User: The target is a VOC family protein: MLPSPVTDLKTFVPARDPELSRQFYTDLGFTINWSNDQIAEFQIGSFRFLLQTFYVAEHAGNFMMSLAVEDADAWWEQIQRLDFANKYPGIMCRPPAMQPWGIRVLYLSDPTGVLWHITDGRKS

The starting nanobody, numbered sequentially like the target, is: QLQLVESGGGLVQAGGSMRLSCAASGSYSFYVEGWHRQAPGKQRELVAAIYLGELYYDDSVKGRFTISRDNTKNTVYLQMNSLKVEDTAVYYCARFPLWIMDKSYWGQGTQVTVSS

Modelled complex:
């Protein structure tokens, strides 16, 4: 039994260059609900996170996110159409590929190095 | 350094059961756990895996094999039921990194032989 009902849960996502990160997530398909001097709330579907306007390396290392989608190939097509690899130099941007554990994963890092696993559960 | 040691293999009759164990020492917290197998003359193939709490099975073993983890012992198991001669192979446990630039780890393998 919870001590009281939960009404929300969000992560704080680091940003080395907040304006570049805002552009990245908007291109990826997130919308901004609100922002202030320190954070911005991003939303995709019914899921949200808070993008920081600051960066602390000790807190930002090994930061990963998982996004389950219906069709990772469709997501890859959009990433290619928007030319993420050239628009965001230095990011990891790899097409969906079968991993040794039986799940296709599209690997995408944001400009800060936050690593996203975009998965659709499709078997090869 | 992460080291993986398989145990539990051997000879079993068709229709029988066997449980493989994979103990890890010096481990990282965020590996994908899996079992692969390699039959004579064939490529190593996925048998089962645990990824972000979800279980995956090759179609040939679904309903017969179960992968599980004992968090307190840092040990991953493969329970194999209703064994068939076609299940004969060297079974390898593996740990794959969530961070793709990191190293994958493999055990040395344990032979499972299913006799008719």

Reply: The structures and binding effects described here, however plausible, are computed rather than measured.

User: The starting design is our reference. Its A49, in CDR2, rests against target W101. How does A49W look for binding?

Reply: Poor; binding is predicted to deteriorate. The variant cannot be placed reliably on the target, perhaps because tryptophan needs more room than there is beside target W101.

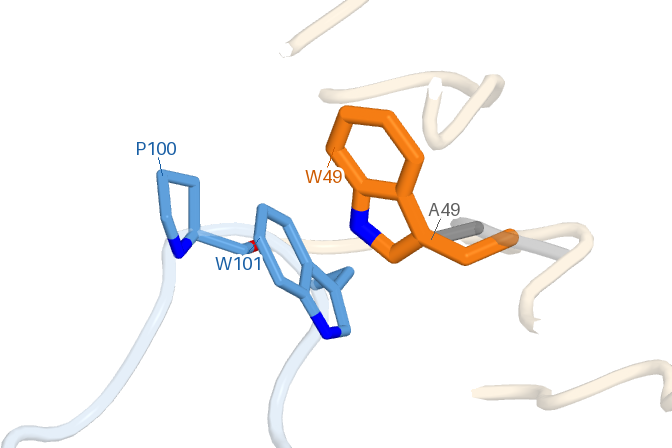
A49W near target P100 and W101, with the old side chain gray, the new one orange and target residues blue. Throughout, dashed lines are the polar contacts of just the one model drawn; the text goes by what most predictions agree on, which may be fewer bonds.

User: Binder Y51 in CDR2 contacts target W101, I103, H117 and T119, hydrogen-bonding to H117, while F96 in CDR3 lies against target P100 and W101. Could Y51N with F96V weaken the interaction?

Reply: Yes, it likely does. No dependable pose emerges. Removing two aromatic rings probably costs packing, though their effects cannot be separated here.

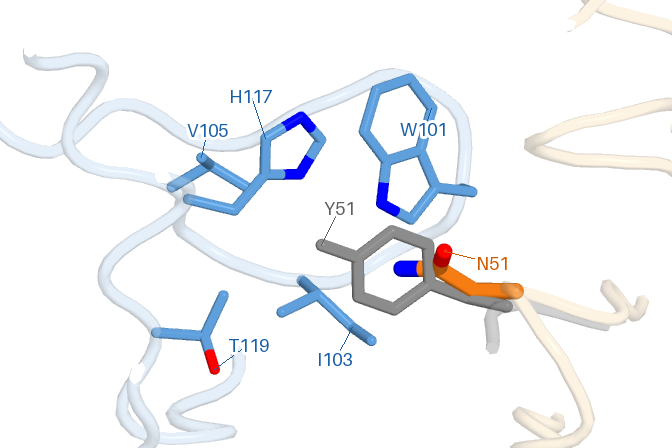
Y51N, overlaid on the reference pose, with target W101, I103, H117 and T119.

User: Binder V32 in CDR1 touches target W101, and L52 in CDR2 grazes target S66. Is binding impaired by V32I with L52Y?

Reply: Yes, it is predicted to be impaired. The new contacts are uncertain, but both side chains grow, so crowding is possible.

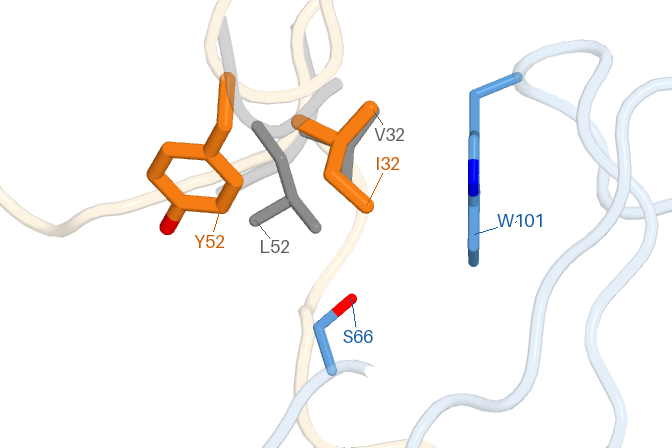
V32I and L52Y with target S66 and W101.

User: Binder L98 in CDR3 contacts target M64 and H117, and its backbone hydrogen-bonds to H117, also the partner of binder Y51. Can you tell me whether Y51F with L98Y damages the interface?

Reply: Yes, binding likely suffers. Without a trustworthy pose, both the missing hydroxyl at 51 and the added bulk at 98 remain possible causes.

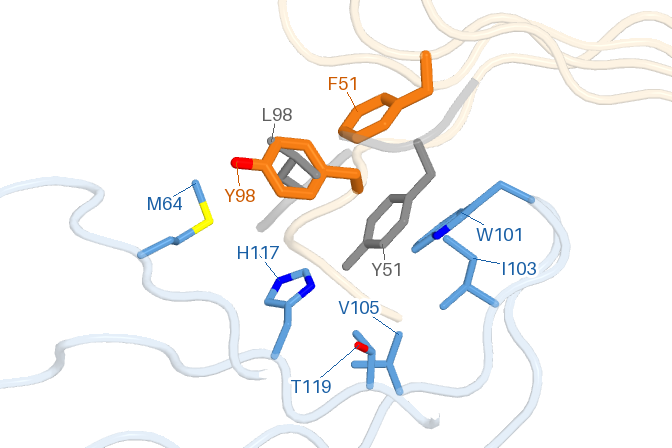
Y51F and L98Y with target M64, W101, I103 and H117.

User: Binder M101 in CDR3 meets target M92, and binder V32 meets target W101. What happens to binding with V32Y and M101R?

Reply: It likely goes down. The binding geometry is unresolved, but tyrosine may be too large, or charged arginine may suit a methionine neighbor poorly.

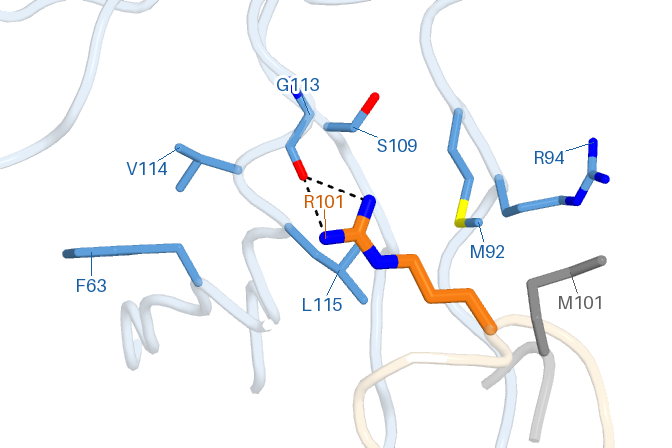
M101R with target M92, R94 and L115.

User: Binder Y56 in CDR2 leans on target K123. Would you keep or drop a variant combining Y56N with M101P, at the position touching target M92?

Reply: Keep it; predicted binding improves greatly, making this the reference. N56 still touches target K123 and adds a hydrogen bond to the backbone of target W101. Binder P101 contacts target Y107 as well as M92, and proline may stiffen CDR3. Either mutation, or both, could account for the gain.

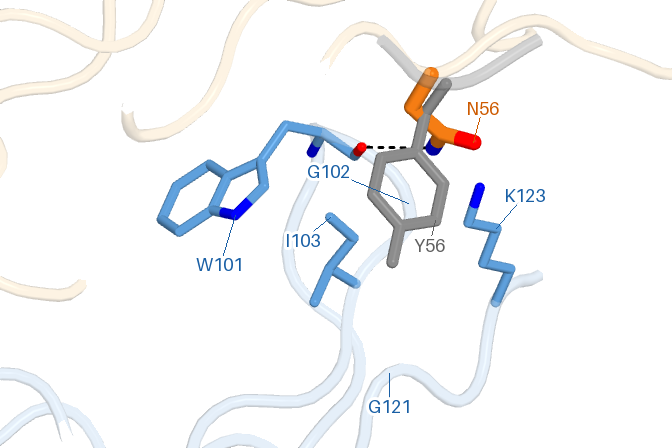
Y56N with target W101, G102 and K123.

User: Binder W99 in CDR3 only brushes target N62, M64 and L115. How does W99P look?

Reply: Unremarkable, with predicted binding about unchanged, so the reference stays. P99 contacts target M64 and makes a backbone hydrogen bond to target H117, while binder I100 gains target M92, Y107 and L115. However, binder L98 loses target M64 and binder P101 loses target M92, so the changes may cancel.

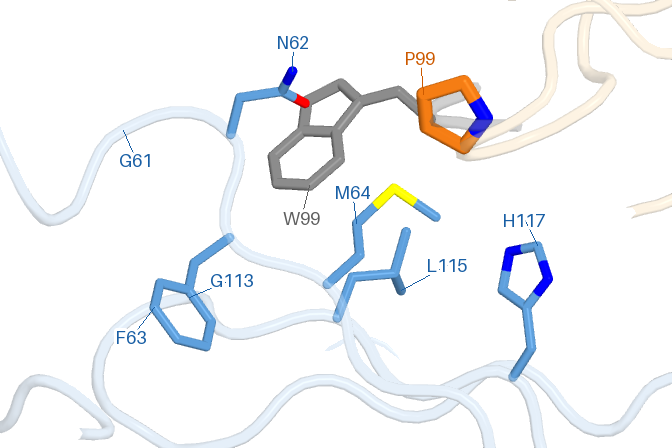
W99P with target N62, M64, L115 and H117.

User: Binder F30 in CDR1 has no stable target contact, while F96 touches target P100 and W101. Could F30V with F96K weaken the interaction?

Reply: Yes, it likely weakens it greatly. V30 makes no lasting contact either, and K96 keeps target W101 but loses P100. A flexible, charged chain probably replaces the ring poorly, although F30V may contribute.

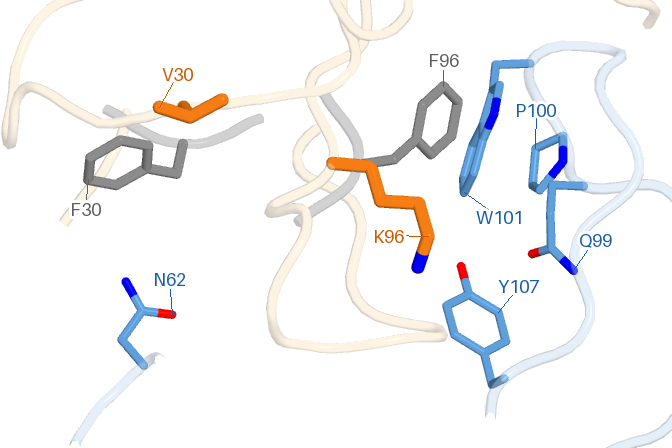
F30V and F96K with target P100, W101 and Y107.

User: Is binding impaired by W99Q, which replaces the tryptophan skimming target N62, M64 and L115?

Reply: Not at all; it is predicted to be enhanced, and this becomes the reference. Q99 skims the same residues, so contacts do not explain the gain. A polar side chain may suit this peripheral position better than a large hydrophobic ring.

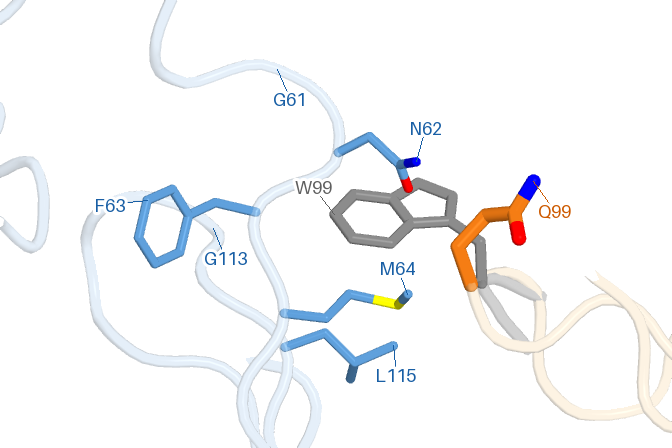
W99Q with target N62, M64 and L115.

User: Can you tell me whether F96A alone, removing the ring against target P100 and W101, damages the interface?

Reply: Yes, binding likely suffers badly. A96 reaches target W101 but not P100. This single mutation suggests that the ring's broad nonpolar contact with both residues matters.

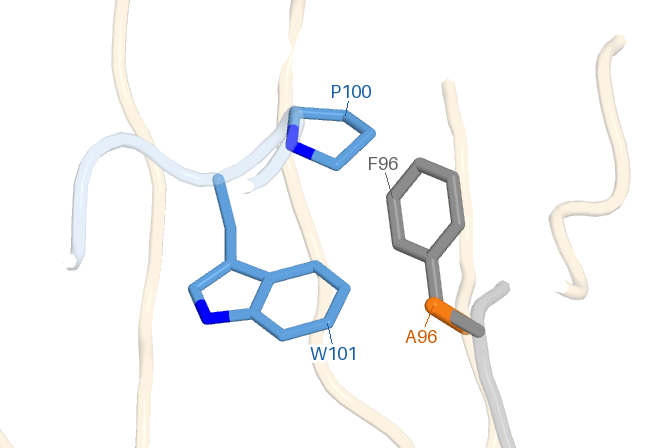
F96A with target P100 and W101.

User: Binder Y51 now contacts target W101, I103 and T119 and hydrogen-bonds to H117, while binder Q99 grazes target N62, M64 and L115. What happens with Y51I and Q99I?

Reply: Binding likely drops sharply, and no reliable pose emerges. Isoleucine offers neither tyrosine's ring nor its hydroxyl, and a hydrophobic residue at 99 may add to the cost.

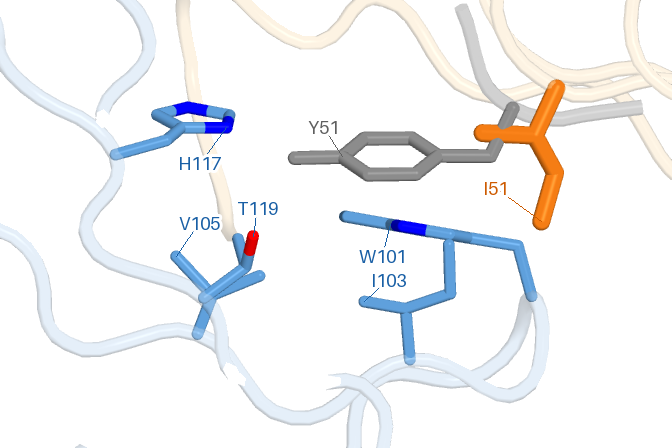
Y51I with target W101, I103, H117 and T119.

User: Would you keep or drop V32A, which trims the valine touching target W101?

Reply: Either way; predicted binding hardly shifts, and the reference retains V32. A32 still touches target W101, suggesting a small side chain suffices. Binder L98 trades target M64 for W101, and binder E54 gains a salt bridge to target K123.

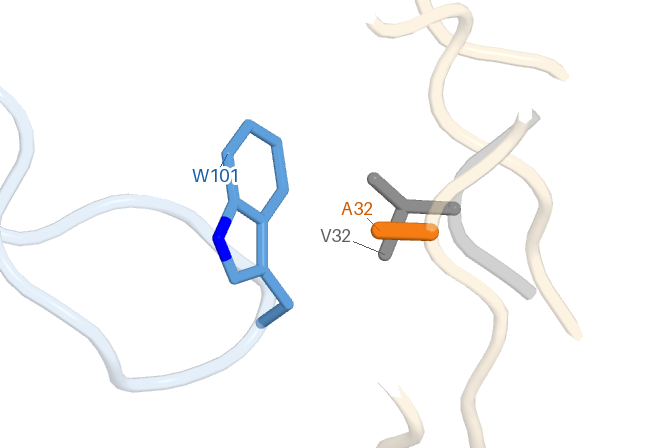
V32A with target W101.

User: Binder P97 in CDR3 has no persistent target contact, and Q99 lightly touches target N62, M64 and L115. How does P97D with Q99R look?

Reply: Unremarkable; computed binding is similar, and the reference stands. D97 also lacks steady contact, R99 settles against target M64, and binder P101 gains target R94. These extra contacts apparently bring little net benefit.

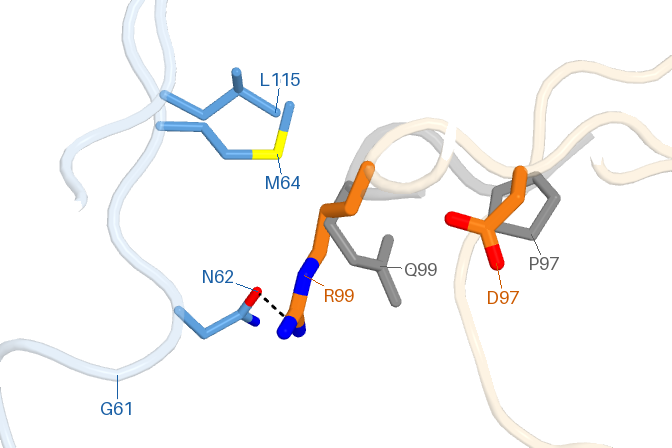
P97D and Q99R with target N62, M64 and L115.

User: In the reference, E54 in CDR2 makes no consistent target contact. Could E54R weaken the interaction?

Reply: Unlikely; it should stay similar, so E54 remains. R54 reaches target I103, but that contact may be too peripheral to matter.

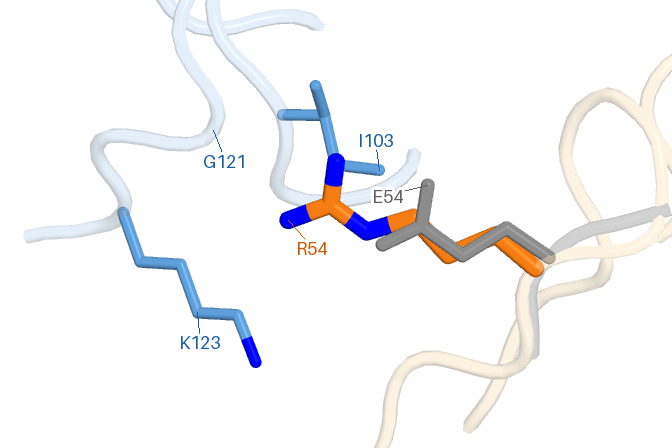
E54R with target I103, G121 and K123.

User: Is binding impaired by Y51Q alone, replacing the tyrosine that contacts target W101, I103 and T119 and bonds to H117?

Reply: Yes, the predicted impairment is severe. Q51 hydrogen-bonds to target W101, but the packing and the bond to target H117 disappear. A polar amide apparently cannot replace a ring that spans this patch.

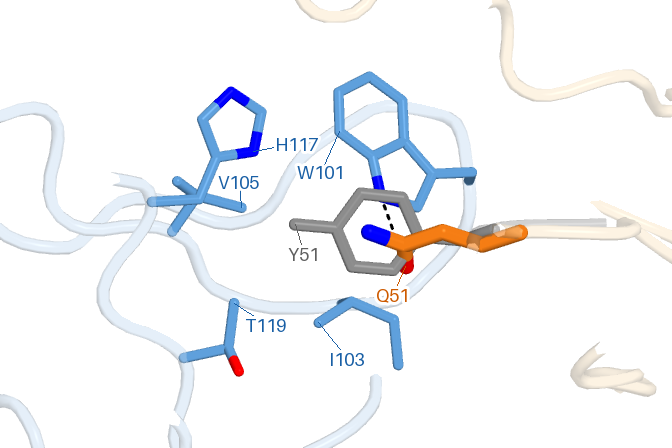
Y51Q with target W101, I103, H117 and T119.

User: Binder L52 brushes target S66, and binder L98 lies against target M64 and H117. Can you tell me whether L52T with L98N damages the interface?

Reply: Yes, binding likely suffers. T52 has no steady contact, while N98 keeps both partners and the backbone hydrogen bond to target H117. The contacts explain little, though polar asparagine may suit target M64 less well than leucine does.

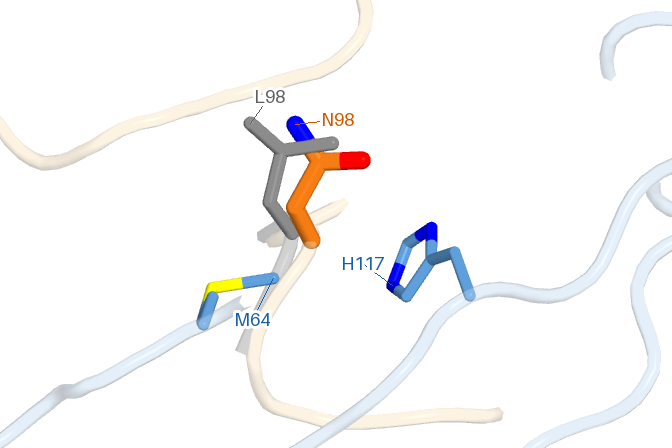
L98N with target M64 and H117.

User: Binder V32 touches target W101, and binder Q99 skims target N62, M64 and L115. What happens when V32A and Q99R are combined?

Reply: Binding likely stays put, and neither is carried forward. A32 keeps target W101, binder L98 also reaches it, and R99 rests against target N62 and M64. Both positions seem to tolerate these substitutions.

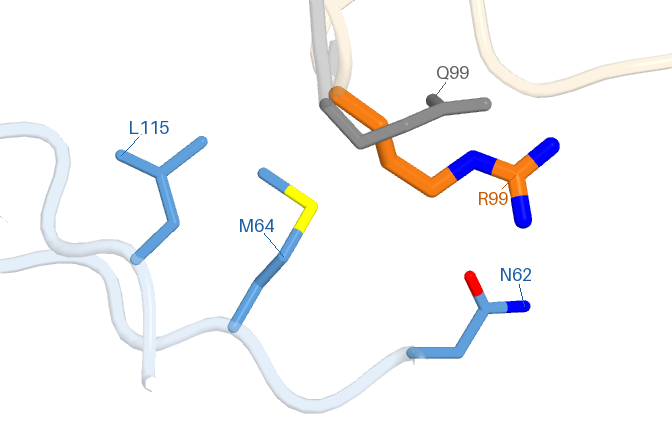
Q99R with target N62, M64 and L115.

User: Would you keep or drop E54K, given that binder E54 has no steady partner?

Reply: Either way; predicted binding barely moves, so the reference is unchanged. K54 finds no steady partner either, suggesting that charge here matters little.

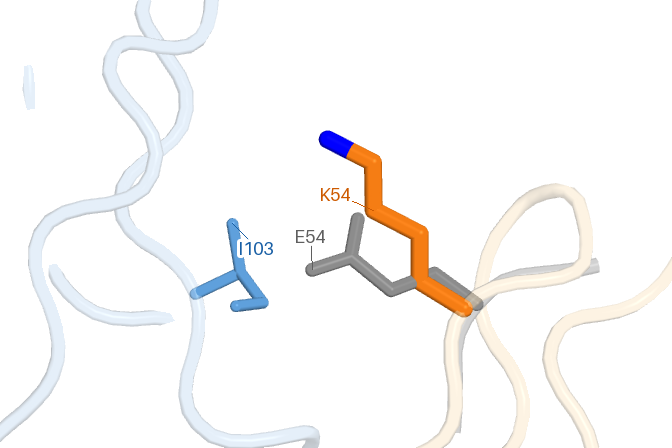
E54K with target I103.

User: Which design comes out best overall?

Reply: The variant carrying Y56N, W99Q and M101P: QLQLVESGGGLVQAGGSMRLSCAASGSYSFYVEGWHRQAPGKQRELVAAIYLGELNYDDSVKGRFTISRDNTKNTVYLQMNSLKVEDTAVYYCARFPLQIPDKSYWGQGTQVTVSS

It is predicted to bind far better than the start, with moderate confidence in the modelled interface.

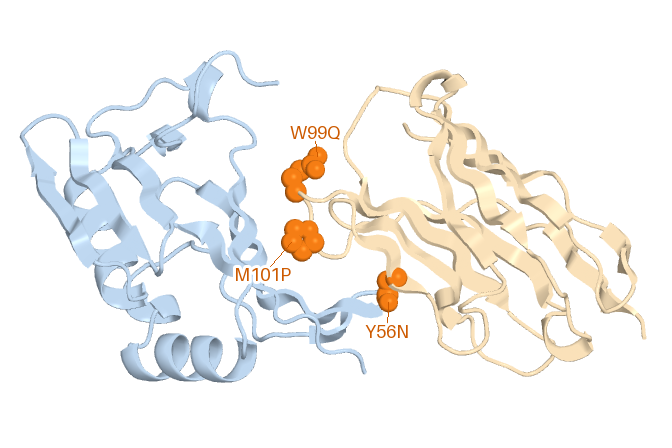
The final complex, with the target pale blue, the binder pale orange and side chains that differ from the start as orange spheres.

User: What does this target want from a binder?

Reply: The predictions favor nonpolar packing around the target loop bearing P100 and W101. Binder V32, L46, A49, Y51 and F96 surround the tryptophan, while framework H36 touches target P100 and hydrogen-bonds to its backbone. The clearest preferences are tyrosine at 51, which also bonds to target H117, and phenylalanine at 96.

They also favor asparagine at 56, bonding to target K123 and the W101 backbone, together with proline at 101, against target M92 and Y107. Binder L98 covers target M64 and H117, and binder D102 forms a salt bridge with target R94, though neither contribution is isolated. Polar glutamine is preferred over tryptophan at 99, while 54 accepts either charge.

The predictions argue against bulk at 49 and against replacing the rings at 51 and 96. Enlarging 32 or changing the leucines at 52 and 98 also looks unfavorable, although that evidence comes only from paired mutations.